The target is a DUF4268 domain-containing protein from Paenibacillus: MNLKLVPLRIPSGWSVTLNDFTESYPERFIDDDYEHRWEFKEDILQLRSKSRNKIIDLGWYPEFSADGQYKLVLVDTSEEDEEGSFCWNVIFEFESKSIEDIRLKIEELLQL

The starting design is a 68-residue minibinder: GRTYIVTFRTKEEAAEWLEENGFEFEEGENKIVVKESPNGVDEVTAEYNEIIGNFVVTYDEDALAALQ

Every structure and every shift in binding described here is a prediction, with no measurement behind it.

The N54Q candidate and its parent, the starting design, are predicted to bind about equally. True or false? True, so the parent stays. In the binder's fifth strand, N54 only grazes target L5 and N19, whereas the longer glutamine hydrogen-bonds to the N19 backbone. Losses elsewhere may offset this, as binder V6 leaves target R9 and binder E13 leaves target K4.

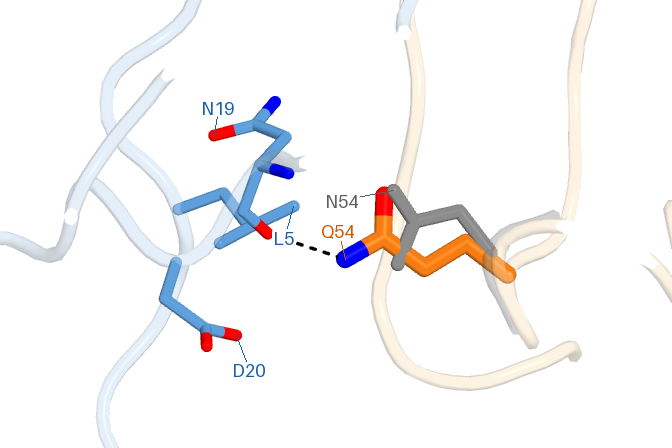
N54Q is shown with the old side chain in gray, the new one in orange and target L5, N19 and D20 in blue. In every panel, a dashed line is a polar contact in that particular model; the text counts only contacts that most of the models share.

Would E16Q+I52F change predicted binding? Yes, it weakens. In the parent, helix residue E16 forms a salt bridge with target K4, and loop residue I52 rests against target V16 and T17. The candidate cannot be placed reliably on the target. The lost charge, the bulkier ring or both could be responsible.

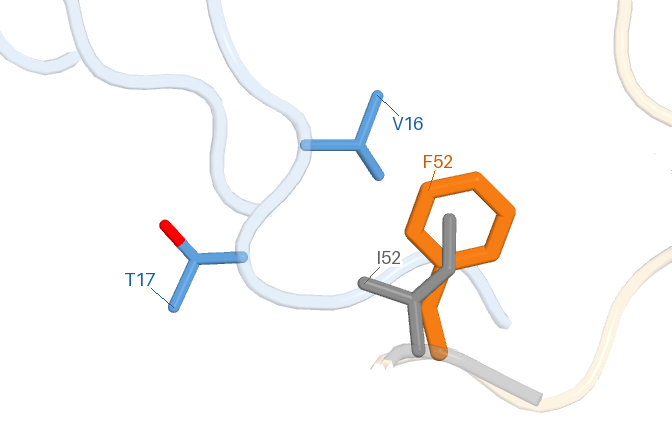
I52F is shown beside target V16 and T17.

Is A65P a predicted improvement over the parent? No, it is on par and is not kept. Neither alanine nor proline at this position in the binder's second helix makes lasting contact with the target.

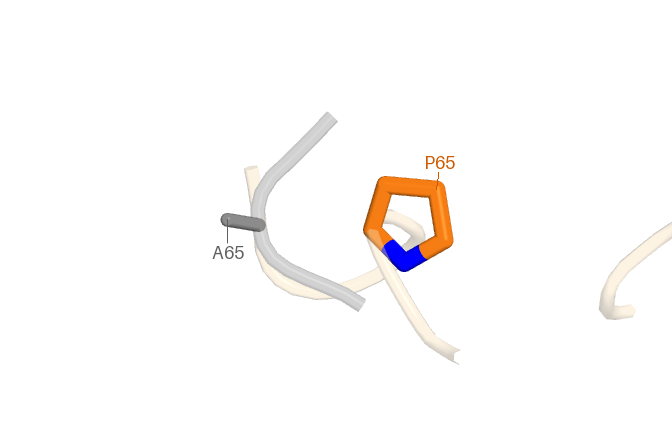
A65P is shown with no target residue near enough to draw.

Is R2W+V6K expected to be a stronger binder? No, a far weaker one. The parent's loop residue R2 lies against target P11, close to the like-charged R52, and its first-strand V6 meets target R9. The candidate has no dependable binding arrangement. Lysine might repel target R9 and tryptophan might fit poorly, but the pair does not separate these effects.

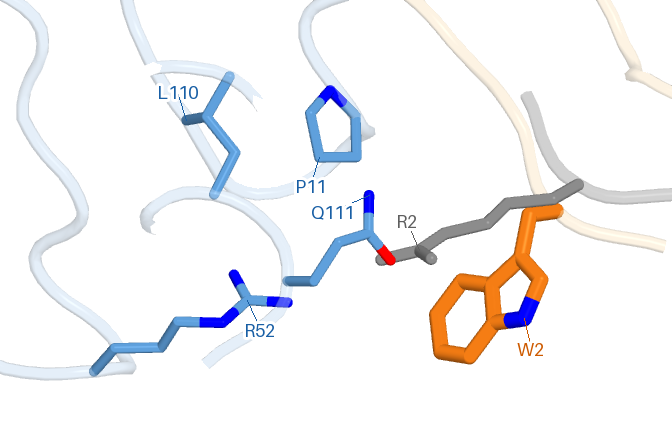
R2W is shown with target P11, R52, L110 and Q111.

Does modelled binding improve with T7V+E13Q? No, it is far worse. In the parent, first-strand T7 hydrogen-bonds to target N19, and first-helix E13 leans on target K4. The candidate's placement is uncertain. Valine lacks threonine's hydroxyl and glutamine removes a negative charge beside a lysine, so either could contribute.

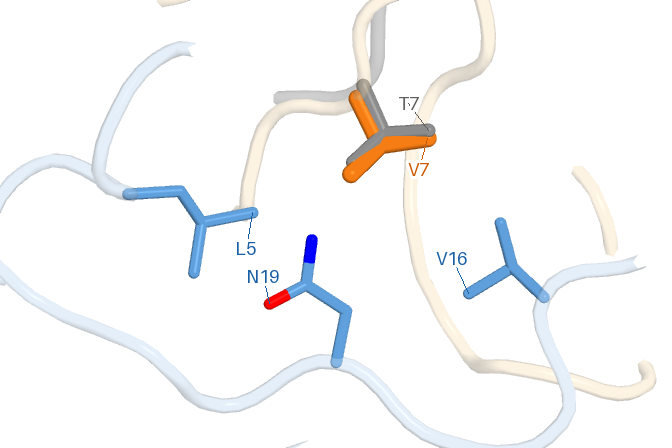
T7V is shown among target L5, V16 and N19.

N54S leaves predicted binding about where the parent has it. True or false? False, it falls sharply. Binder N54 only brushes target L5 and N19, yet with the shorter serine no reliable complex emerges. Reach may matter here, but such light contacts do not explain so large a loss.

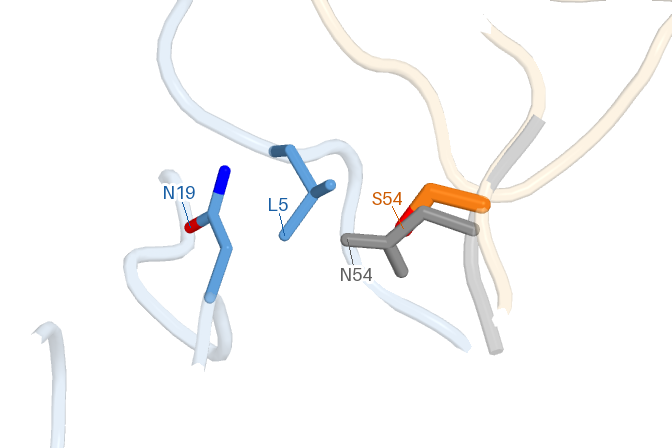
N54S is shown next to target L5 and N19.

Would I5A be expected to bind any differently from the parent? No, essentially the same, and the parent stays. Binder I5, in the first strand, both nestles against target I10 and shares a backbone hydrogen bond with it. Alanine gives up the packing but keeps the bond, suggesting that backbone pairing matters more here than side-chain bulk.

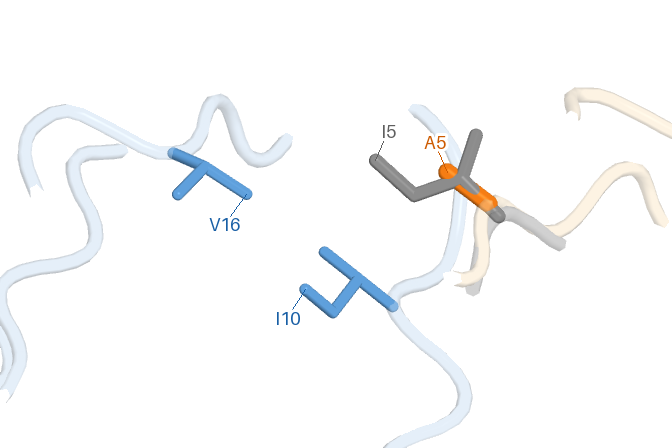
I5A is shown with target I10 and V16.

Is E13D an improvement in predicted binding? Yes, and this candidate becomes the parent. Both glutamate and aspartate sit against target K4 from the binder's first helix. The shorter side chain may hold its negative charge more favorably near the lysine, though the unchanged contact does not establish why.

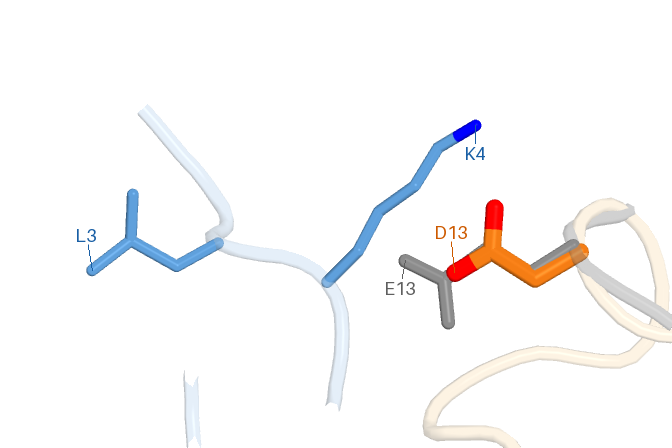
E13D is shown beside target L3 and K4.

Is D13L+N54E modelled as a stronger binder? No, it is much weaker. The parent's D13 contacts target K4 and its N54 skims target L5 and N19, while the candidate finds no convincing placement. Leucine removes an acid beside the lysine, and glutamate may bring one too near target D20. Neither can be blamed alone.

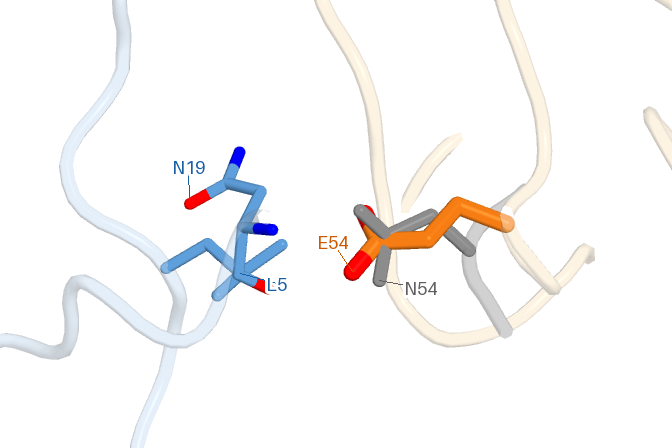
N54E is shown with target L5 and N19.

Does R9L+N54I give better predicted binding? No, worse. The binder's loop residue R9 hydrogen-bonds to the backbone of target L3, lies against L5 and forms salt bridges with D20 and E39. Leucine offers only packing, against target K4 and L5. Isoleucine at binder position 54 grazes target L5 and N19, as asparagine does, and also V16. The lost polar contacts are a plausible cause, though R9L is not tested alone.

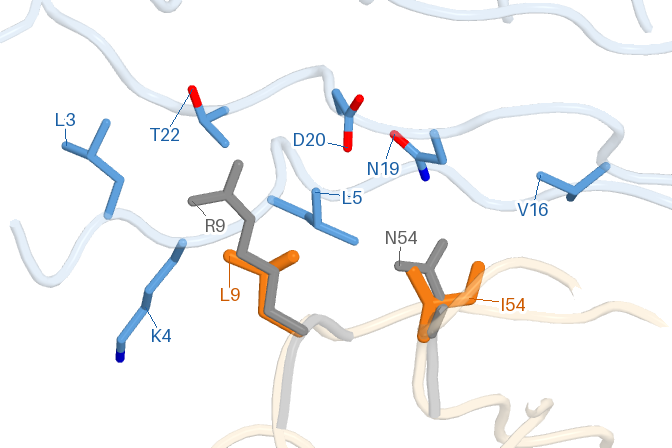
R9L+N54I is shown with target L3, K4, L5, V16, N19, D20 and T22.

N54Q, made now on the parent carrying D13, leaves predicted binding about equal. True or false? False, binding improves, and the mutation is carried forward. Glutamine again replaces a glancing contact with a hydrogen bond to the backbone of target N19. This time binder V6 keeps target R9 and gains P7, although binder I52 loses target T17. The bond's value seems to depend on which surrounding contacts survive.

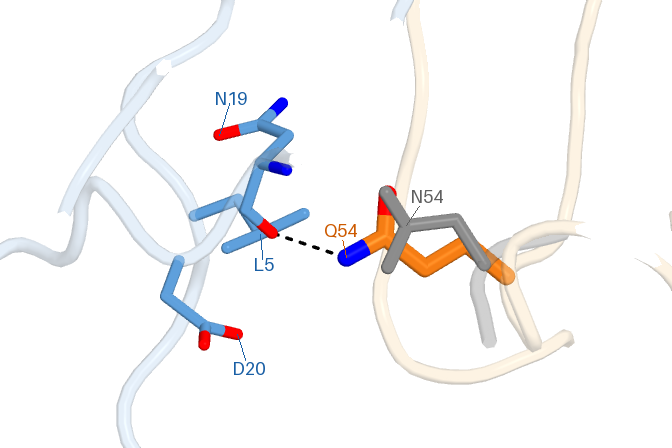
N54Q is shown near target L5, N19 and D20.

Would V6D alter computed binding? Yes, it becomes far weaker. The parent's V6 fits against target P7 and R9, and with aspartate there is no trustworthy placement. Despite the nearby arginine, this spot probably needs a nonpolar surface for the proline ring, and aspartate is also a poor strand former.

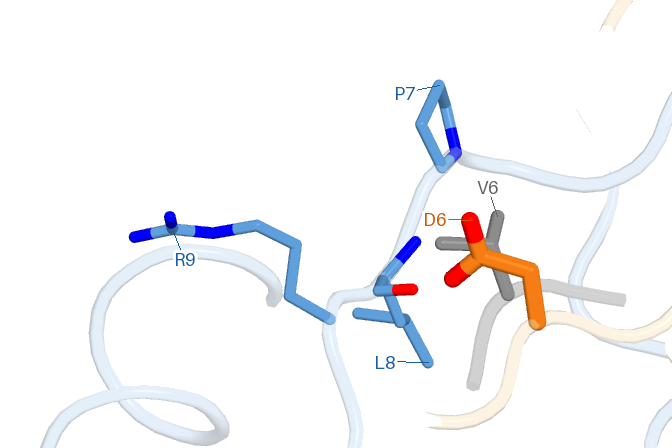
V6D is shown alongside target P7, L8 and R9.

Is R2W on its own a predicted improvement? No, it is a large step backward. Binder R2 rests on target P11, whereas tryptophan only brushes target S12, and binder V6 also loses target R9. A flexible arginine may lie along the proline in a way the rigid ring cannot.

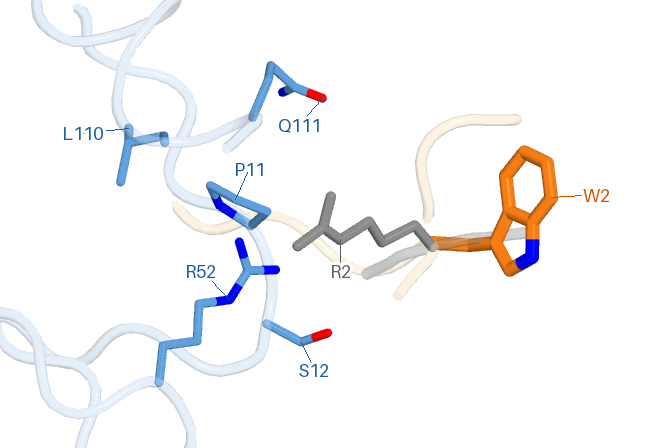
R2W is shown with target P11, S12, R52, L110 and Q111.

Is I5L+Y59V expected to bind more strongly? No, more weakly. Leucine at binder position 5 preserves both the backbone bond and the packing with target I10. In the fifth strand, binder Y59 has a faint contact with target R9 that valine lacks. These small differences hardly explain the loss, which might instead arise within the binder's own fold.

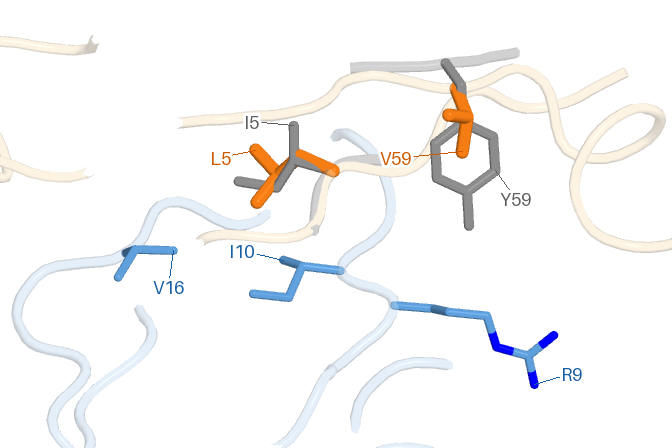
I5L+Y59V is shown with target R9, I10 and V16.

Does the binder do better in the predictions with N21E+E43D? Yes, and both mutations pass into the parent. Neither binder position 21, in the first helix, nor position 43, in a loop, holds a steady target contact before or after. Binder V6 does gain target L8. A subtle repositioning or longer-range attraction to target R9 is possible, but the contacts single out neither mutation.

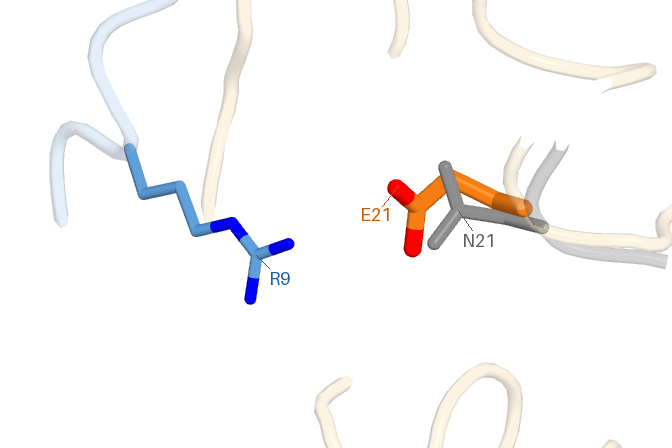
N21E is shown with target R9.

R2Y+D13E and the parent are predicted to bind about equally. True or false? False, the candidate is far worse. Tyrosine at binder position 2 loses arginine's hold on target P11 and finds no steady replacement, while position 13 still meets target K4. Earlier single mutations make both suspect, since another aromatic fares badly at position 2 and aspartate outperforms glutamate at 13.

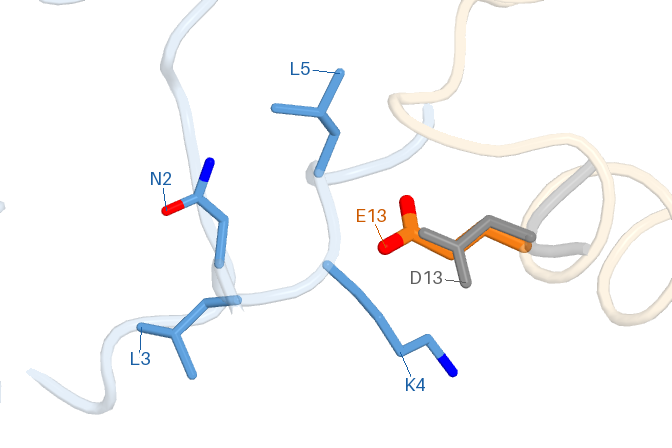
D13E is shown beside target N2, L3, K4 and L5.

Would A65P make a difference to the current parent's predicted binding? No, essentially none, so it is left out. The position again has no lasting target contact with either residue. Elsewhere, binder Y4 gains a hydrogen bond to target Q111 and binder R9 meets target N2, so added contacts need not mean a better design.

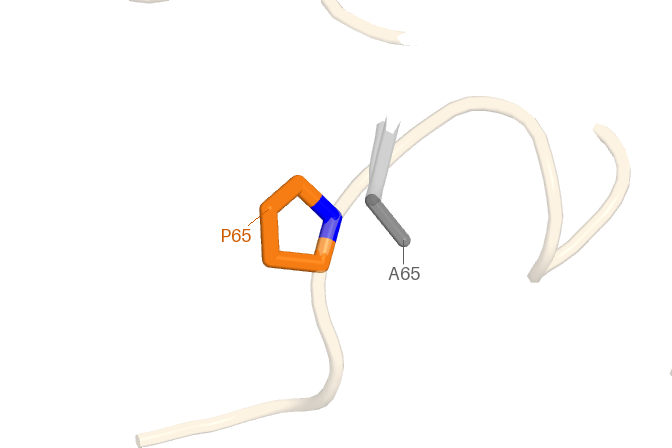
A65P is shown with the old binder overlaid on the new pose and no target residue close enough to draw.

Is Y4E+G28E a predicted improvement over the parent? Yes, and both mutations are kept. In the first strand, binder Y4 lies against target R9, I10 and P11. Glutamate gives up I10 but retains the others and adds a salt bridge to target R9, which binder L64 now also contacts. Binder loop position 28 has no steady target contact either way. The salt bridge is the likeliest explanation, though no candidate isolates it.

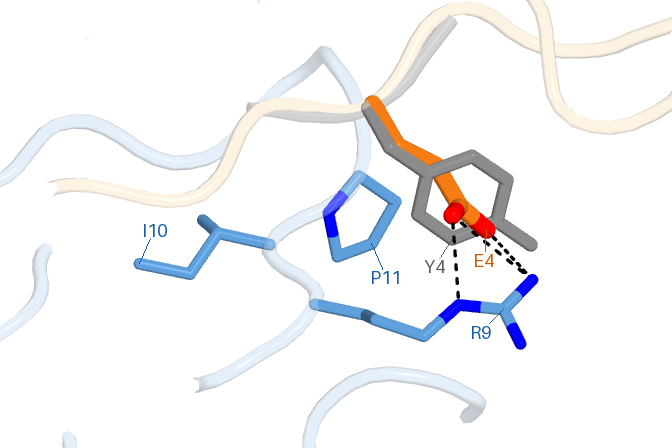
Y4E is shown with target R9, I10 and P11.

The best design carries Y4E+E13D+N21E+G28E+E43D+N54Q, has a confidently modelled interface and is predicted to bind far better than the start: GRTEIVTFRTKEDAAEWLEEEGFEFEEEENKIVVKESPNGVDDVTAEYNEIIGQFVVTYDEDALAALQ

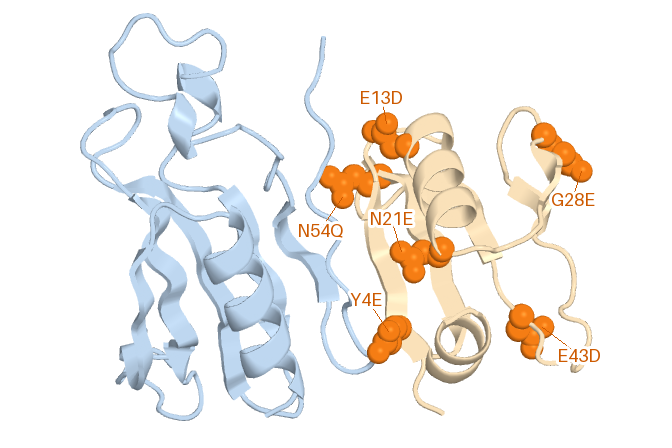
The final complex is shown with the target in pale blue, the binder in pale orange and the side chains that differ from the start as orange spheres.

The predictions favor a binder whose first strand pairs with the target's backbone, through T3 to target S12 and I5 to target I10, with alanine tolerated at position 5. Along that stretch they favor arginine at 2 against target P11, nonpolar valine at 6 against target P7, L8 and R9, and probably glutamate at 4 for target R9 and a hydroxyl at 7 for target N19.

Around this strand, the favored binder complements the target's charges: D13 and E16 meet target K4, and binder R9 pairs with target D20. Binder I52 covers target V16, and glutamine at 54 reaches the backbone of target N19, a benefit seen once D13 is present. The predictions argue against aromatics at 2, charge at 6 and serine at 54. Less certainly, because the evidence comes from paired mutations, they also discourage enlarging I52, removing the hydroxyl at 7 or neutralizing binder positions 9, 13 and 16.